An aspartate on a helix, one turn from a tryptophan, is the landmark of this site. The target is a GNAT family acetyltransferase from Lachnospiraceae, possibly a single domain of it, and the binder is a nanobody, numbered sequentially along its chain. Every structure and every effect on binding described here is computed, and none is measured.

Target sequence: MIQRDDILSMEFLKKTEFTGSHQGMRYRLESVSREEGKVLLATVWPEPFNFVTTPEEKKQREEFTFDEDGVTDAVAWMNDRLFEDREQWQDSRRNWDQCLHLEV

Starting nanobody: QVQLVESGGGSAQPGGSLRLSCAVSGSVFSKANPGWFRQAPGKQRELVARIYGKAGRPNYADSVKGRFTISRDNGWNTVYLQSNSLKPEDSAVYYCNVFQRPRGSIYIEDYWGQGTQVTVSS

Predicted starting complex, target first:
Amino acid sequence: MIQRDDILSMEFLKKTEFTGSHQGMRYRLESVSREEGKVLLATVWPEPFNFVTTPEEKKQREEFTFDEDGVTDAVAWMNDRLFEDREQWQDSRRNWDQCLHLEV
Amino acid sequence: QVQLVESGGGSAQPGGSLRLSCAVSGSVFSKANPGWFRQAPGKQRELVARIYGKAGRPNYADSVKGRFTISRDNGWNTVYLQSNSLKPEDSAVYYCNVFQRPRGSIYIEDYWGQGTQVTVSS
Repeated sequence: MIQRDDILSMEFLKKTEFTGSHQGMRYRLESVSREEGKVLLATVWPEPFNFVTTPEEKKQREEFTFDEDGVTDAVAWMNDRLFEDREQWQDSRRNWDQCLHLEV
Repeated sequence: QVQLVESGGGSAQPGGSLRLSCAVSGSVFSKANPGWFRQAPGKQRELVARIYGKAGRPNYADSVKGRFTISRDNGWNTVYLQSNSLKPEDSAVYYCNVFQRPRGSIYIEDYWGQGTQVTVSS
């Protein structure tokens, strides 16, 4: 399970994005400016590619408040994604060689 | 000490409705992330719905979208699942779950109820 202490402080998140991985799922947390202020944007996608390389259709996103409560909510959401689709995340690691051949 | 008590399970005919309830005690419920999971015999436990944060947008499994509605009552520390248009494939044990970070902790804890059986006749 992804824990709060796997993720760096709010001071870090104010300045830049944070990227992690858990059991074949990659995740990214970042601040995004909205009309009412900053929000916390969480994105998840399967291995093996990084955020820039991964097609948008493979990404799932959700927004949360930009505070410690919002990080807790984002962690709950990311763990639900991990649990709900666990076979997908494991299969993406096994299918890595096939993905390389298809991208050329 | 967080405790979760489910109620409202039982039998229904196809197309019927049930309202599941989960009372949560010993928690700062307004900051919790309450949700519902289900498990049918021989299947893995699956997410049905969750509310993220006190006013957060609910999320639903694709199999229940448009039929089920999750809601919360912070005054009674209760989460509900209104289950409409029930199908035989909705038959399962339904579990209430709460994710939360206790005050002053860096750890997130999950708590589970004992489950309530929902049976939809074929």

The aspartate is the target's Asp80. At the outset, the binder's CDR2 meets it with a salt bridge from Arg50 and a hydrogen bond from Tyr52, whose ring also lies against target Phe64, Ala76 and Trp77. CDR3 reaches the target's N-terminus, and framework Phe37 rests on target Phe83. Each step edits the baseline, the best design so far.

We begin with Y52K and R57S in CDR2 and R101I in CDR3, and predicted affinity falls sharply. No reliable pose emerges. Besides the Tyr52 ring, the binder gives up the salt bridges from Arg57 to target Glu62 and from Arg101 to target Glu68, so the losses cannot be separated.

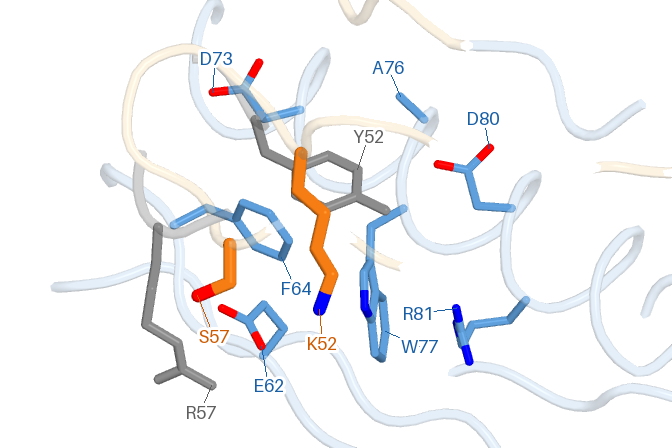
Y52K and R57S near target Glu62, Trp77 and Asp80, with old side chains in gray, new ones in orange and target residues in blue. Only one of the repeated predictions is pictured each time, with dashes for its possible hydrogen bonds; the text goes by what most predictions agree on, which may be fewer bonds.

N33F in CDR1 with Y52D is predicted to impair binding severely. Again the complex cannot be placed with confidence. Phenylalanine cannot make Asn33's hydrogen bond to target Asp73, and an aspartate at 52 would probably be repelled by target Asp80.

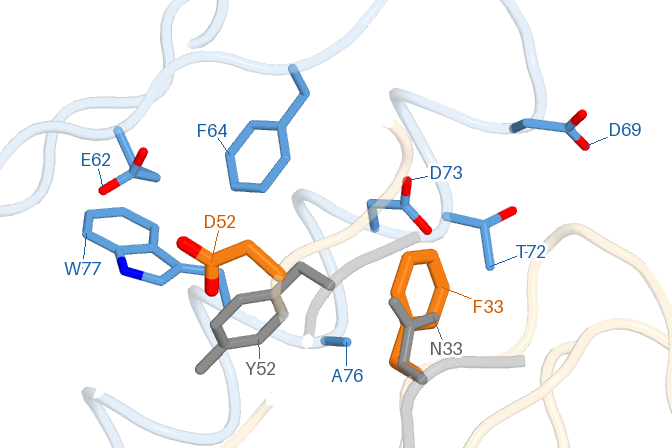
N33F and Y52D, laid onto the earlier pose, near target Asp73, Ala76 and Trp77.

With K31R in CDR1 and R101G and I108H in CDR3, predicted affinity is essentially unchanged, and the baseline stays. The binder loses its contact with target Asp69 and its salt bridge to Glu68. His108 keeps isoleucine's backbone hydrogen bond to target Gln3 and adds a bond to the backbone of Arg4, which may compensate.

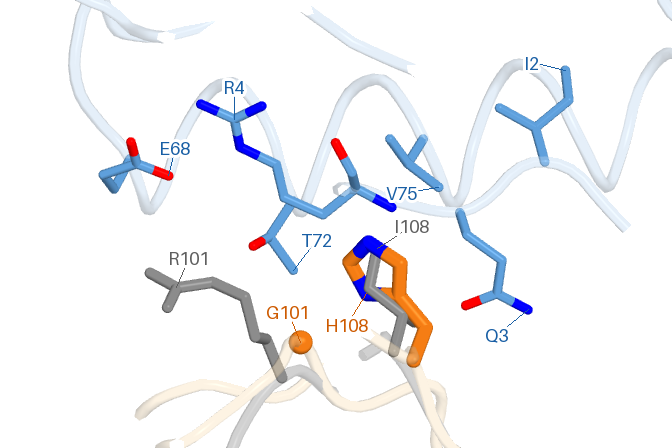
I108H and R101G near target Gln3, Arg4 and Glu68.

Next come N59S, at the end of CDR2, and F99Y and D110Y in CDR3. Predicted affinity rises, and all three are carried forward. Phe99 lay against target Met1, Ala76 and Asn79; tyrosine settles on Thr72, Asp73 and Ala76, hydrogen-bonding to Asp73. Asp110 had no stable partner, whereas Tyr110 covers target Met1 and bonds to Asn79. Ser59 makes no lasting contact. The tyrosines are the likelier contributors, and shedding a carboxylate may also help against so acidic a surface.

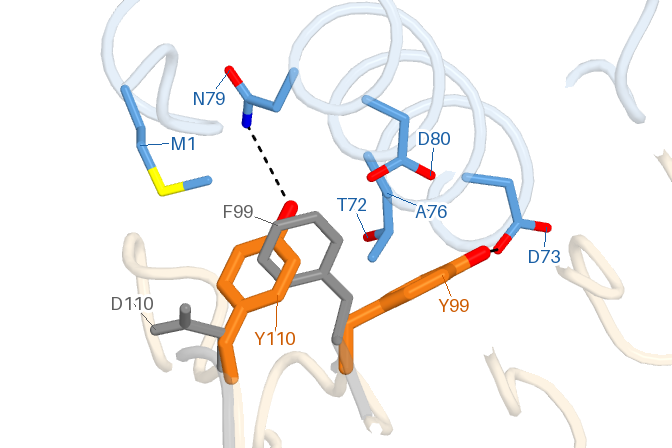
F99Y and D110Y near target Met1, Asp73, Ala76 and Asn79.

Y52N, with R101M and Y107N in CDR3, is inferior by the score. Asn52 only grazes target Trp77 and Asp80, apparently too small to fill the ring's place. Met101 still lies against target Arg4 and Thr72 but drops the Glu68 salt bridge, while Asn107 keeps tyrosine's contact with target Gln3.

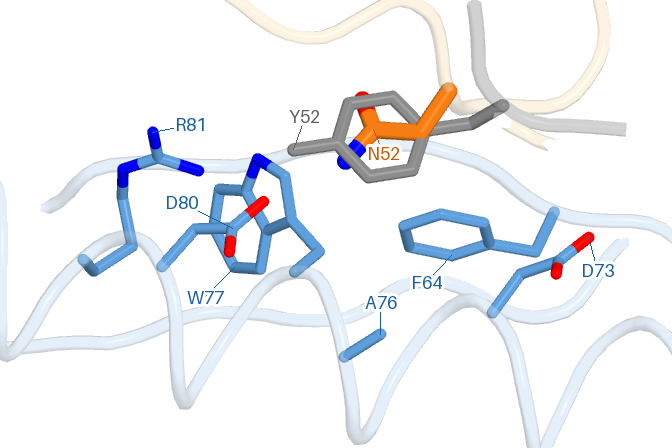
Y52N near target Phe64, Trp77 and Asp80.

Combining G53Q in CDR2 with I108V and Y110R is predicted to diminish binding. Gln53 gains a backbone hydrogen bond to target Asp73, but Val108 leaves target Thr72 and Val75 for Met1, and Arg110 loses the bond to Asn79. The pose shifts, costing Tyr99 its bond to target Asp73.

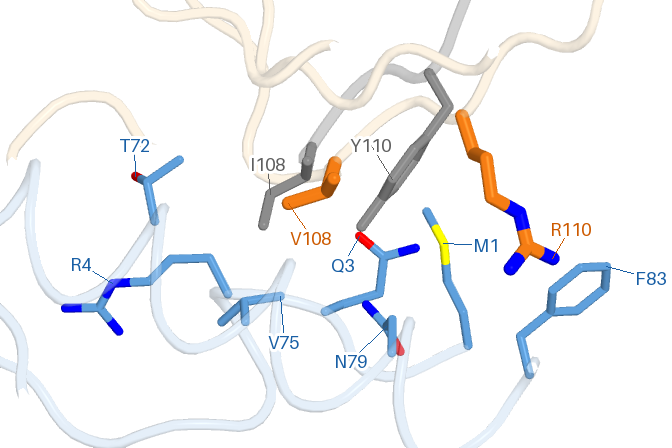
I108V and Y110R near target Met1, Val75 and Asn79.

For R50Y and Y52I, together with I106D in CDR3, predicted affinity decreases steeply. No convincing pose is found. The edits remove both the salt bridge and the hydrogen bond to target Asp80, and put a negative charge where Ile106 lay against target Asp5.

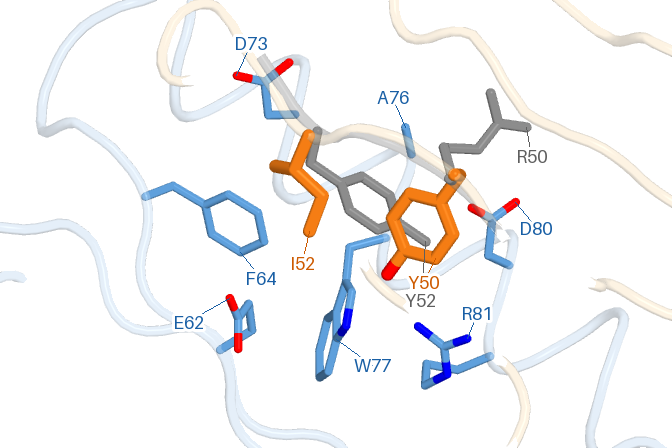
R50Y and Y52I, laid onto the earlier pose, near target Trp77 and Asp80.

R57I, Y99E and I106Y make a design that is far inferior by the score. With no dependable pose, we can only infer why. Glu99 would put a carboxylate where tyrosine bonded to target Asp73, and Ile57 cannot replace arginine's hydrogen bond to the backbone of target Glu63.

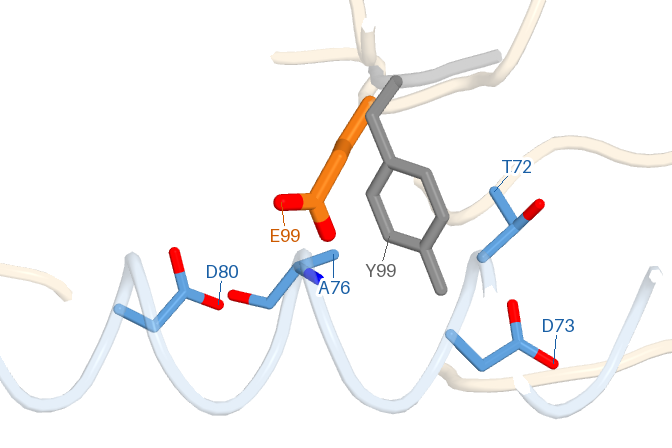
Y99E, laid onto the earlier pose, near target Asp73 and Ala76.

Two lysines in CDR3, R101K and I108K, are predicted to impair binding. Lys101 keeps none of arginine's contacts with target Arg4, Glu68 and Thr72. Lys108 holds the backbone bond to target Gln3 but leaves Thr72 and Val75, and the binder shifts. Positive charge alone does not seem to satisfy this acidic target.

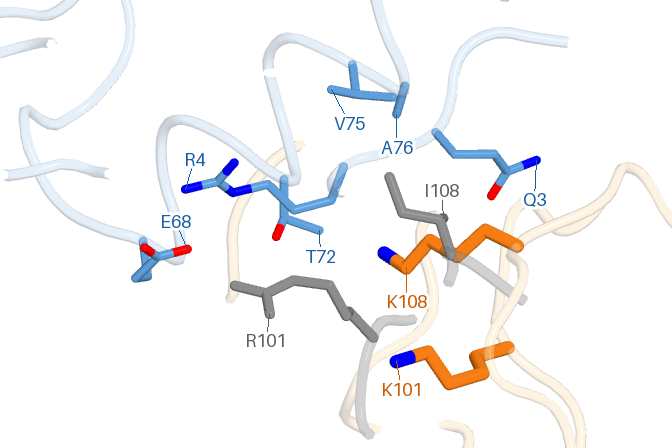
R101K and I108K near target Gln3, Glu68, Thr72 and Val75.

After R57K, Y99N and Y110H, predicted affinity falls a long way. Lys57 merely brushes target Glu62 and loses the bond to the Glu63 backbone. Asn99 scarcely reaches target Ala76, and His110 stays on Met1 without bonding to Asn79. Each replacement is smaller, and probably lacks the reach of the original.

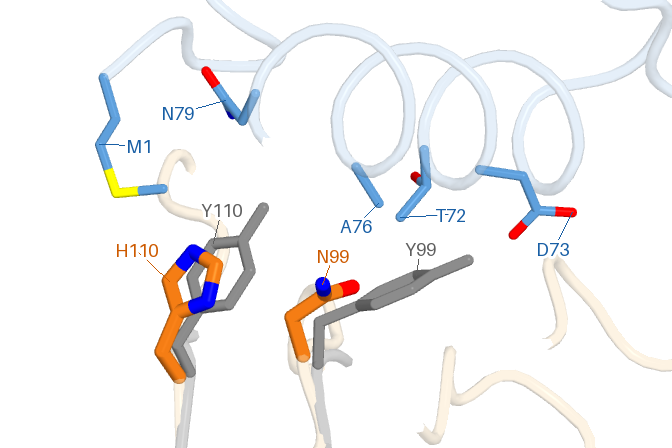
Y99N and Y110H near target Met1, Asp73, Ala76 and Asn79.

K54G in CDR2, with Y99E and Y110N, is predicted to diminish binding greatly. The pose becomes uncertain. Lys54 had no regular partner, so suspicion falls on the loss of the two rings covering target Met1 and Ala76, and on the acid introduced near Asp73.

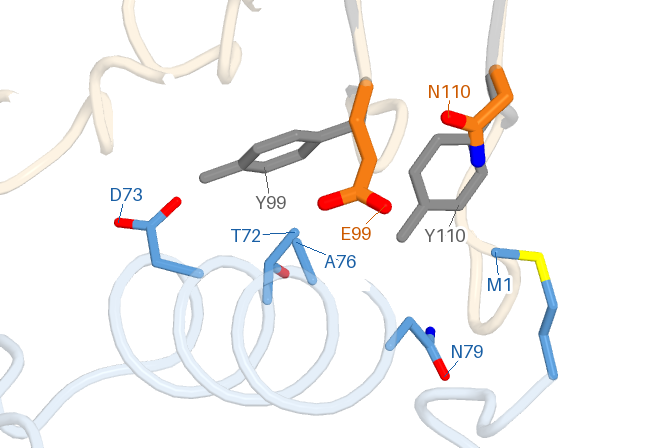
Y99E and Y110N, laid onto the earlier pose, near target Met1, Asp73 and Asn79.

N33S, I108A and the neighbouring E109D are predicted to boost binding, and they enter the baseline. Locally little is gained: Ser33 skims target Asp73 and Ala76, Asp109 skims Met1, and Ala108 leaves Thr72 and Val75, keeping its backbone bond to Gln3. But the pose shifts. Tyr99 lets go of target Asp73, while framework Gln44 bonds to target Glu87 and the Leu47 backbone to target Glu84, although binder Glu46 now sits near that same acid. Perhaps the smaller side chains let the framework settle against the helix.

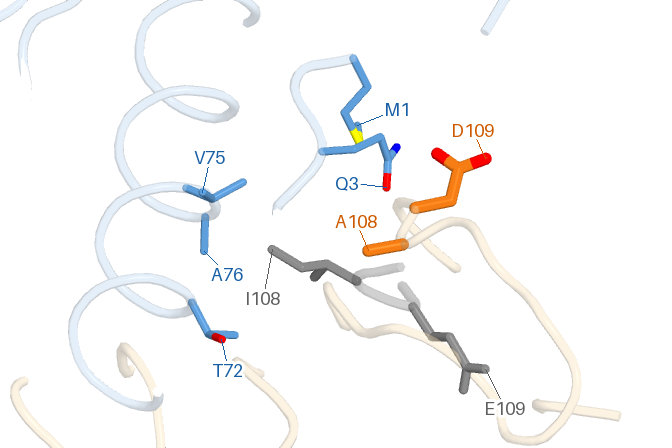
I108A and E109D near target Met1, Gln3 and Val75.

With the reversion S33N, plus G53S and the CDR3 edit R103E, predicted affinity decreases. Ser53 gains a hydrogen bond to target Asp73, Asn33 only brushes that residue, and position 103 has no stable contact before or after. The framework's bond to target Glu87 disappears, but the contacts give no clear cause.

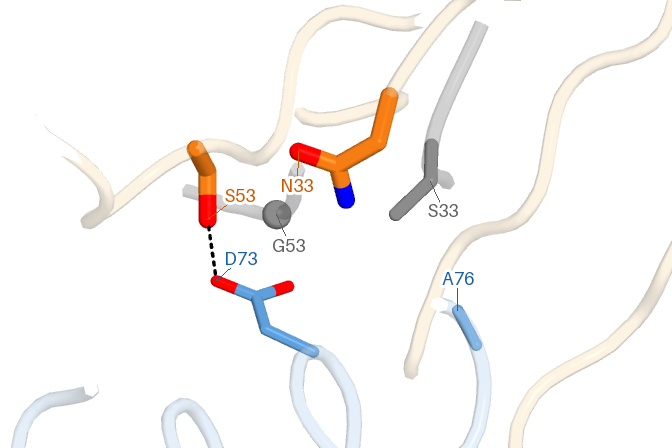
S33N and G53S near target Asp73 and Ala76.

G53D, R101K and Y110N are predicted to impair binding heavily. In this baseline Tyr110 spans target Met1 and Phe83 and hydrogen-bonds to Asp80 and the helix backbone; asparagine retains only Met1. Asp53 makes a backbone bond to target Asp73 but brings like charges together. Position 101 had little contact left to lose. The framework's bonds to target Glu84 and Glu87 also go.

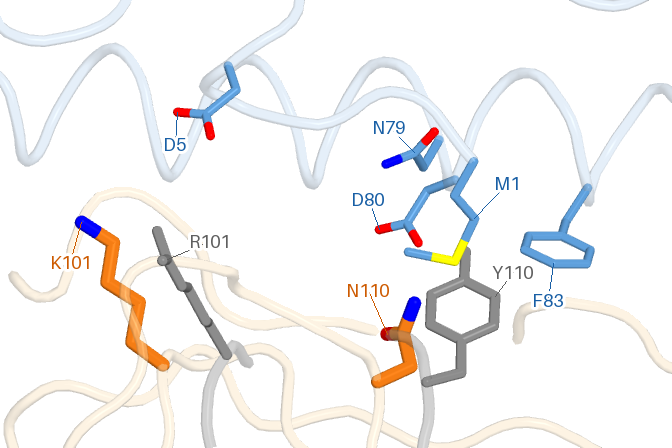
Y110N and R101K near target Met1, Asp5, Asp80 and Phe83.

Y52R, Y107E and A108Q come out far inferior by the score. No trustworthy pose remains. Arginine could in principle pair with target Asp80, but it would be a poor substitute for a ring against Ala76 and Trp77. The edits at 107 and 108, both beside target Gln3, may share the blame.

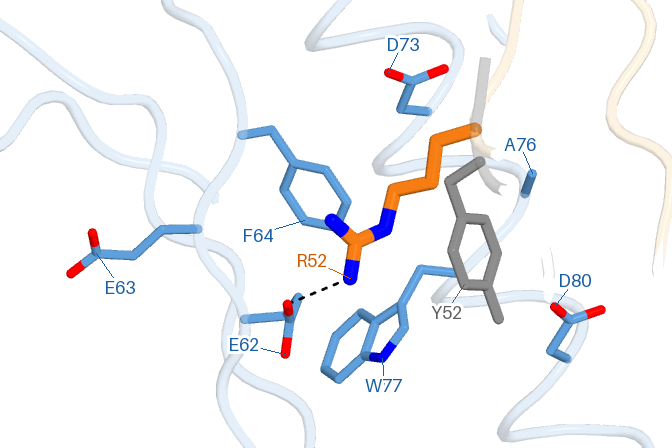
Y52R near target Ala76, Trp77 and Asp80.

F29N in CDR1 and P58I in CDR2 are predicted to improve binding, and both are kept. Neither position has a persistent target contact, before or after. Nearby, though, Lys31 forms a salt bridge with target Asp69 and Arg57 lies against target Glu62, while Tyr110 loses its bond to the Asp80 backbone. The effect is plausibly indirect, through the shape of the loops.

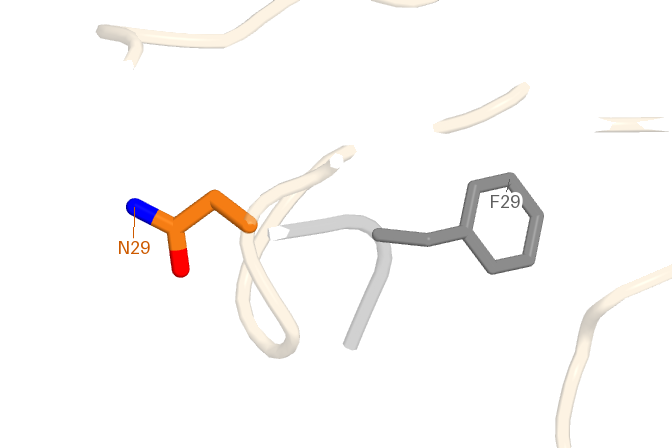
F29N, with no target residue close enough to be drawn.

When S33F is paired with G53S, predicted affinity falls. Phe33 lies against target Thr72 and Ala76, and Ser53 makes a backbone bond to Asp73, yet Lys31 loses target Asp69 and Leu47 its packing against target Glu84. Added bulk here may prop the binder away from better contacts.

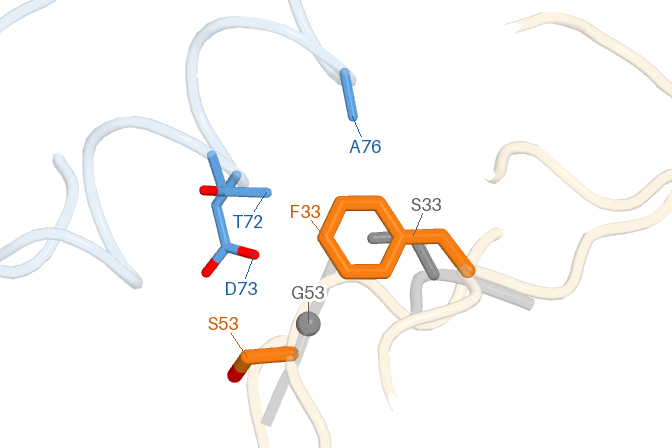
S33F and G53S near target Thr72, Asp73 and Ala76.

R50Y, Y52F and R57S, all in CDR2, are predicted to diminish binding drastically. The binder finds no secure pose. A ring survives at 52, but its hydroxyl is gone, along with the salt bridges to target Asp80 and Glu62. An aromatic ring alone apparently cannot hold this loop on the target.

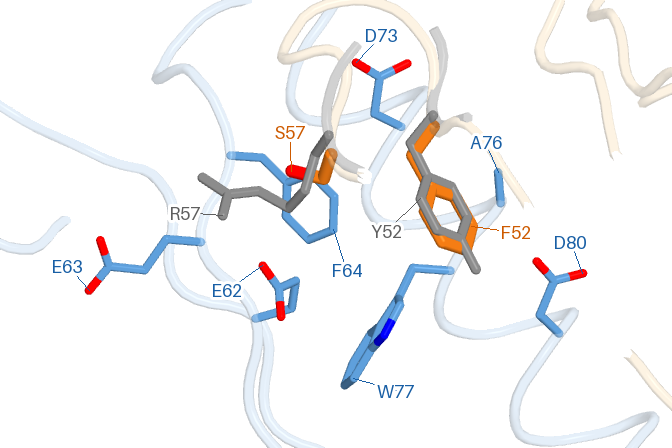
Y52F and R57S, laid onto the earlier pose, near target Glu62, Trp77 and Asp80.

The best design overall carries F29N, N33S, P58I, N59S, F99Y, I108A, E109D and D110Y. It is far superior to the start by the score, and its interface is predicted with confidence.

Final nanobody: QVQLVESGGGSAQPGGSLRLSCAVSGSVNSKASPGWFRQAPGKQRELVARIYGKAGRISYADSVKGRFTISRDNGWNTVYLQSNSLKPEDSAVYYCNVYQRPRGSIYADYYWGQGTQVTVSS

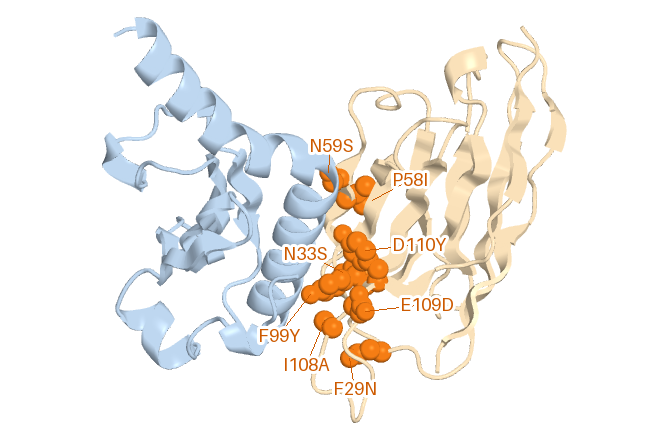
The whole final complex, with the target in pale blue, the binder in pale orange and side chains that differ from the start as orange spheres.

Since the edits always came in groups, preferences at single positions remain inferences. The predictions favor a binder that surrounds target Asp80 with a salt bridge from Arg50 and hydrogen bonds from Tyr52 and Tyr110. Those two rings and Tyr99, which bonds to target Asn79, also cover target Met1, Ala76, Trp77 and Phe83. At the edges, binder Arg57 and Lys31 pair with target Glu62 and Asp69. Framework Phe37, Arg45 and Trp112 gather on target Phe83, and Leu47 lies along Asp80 and Glu84. Position 108 holds target Gln3 through its backbone, so alanine suffices.

The predictions also favor keeping serine at 33 and glycine at 53: every design with a side chain at 53 ranks lower, despite a new bond to target Asp73. They argue against replacing the three tyrosines or the arginines at 50 and 57, and against placing acids at 52, 53 or 99, where they would face the target's own.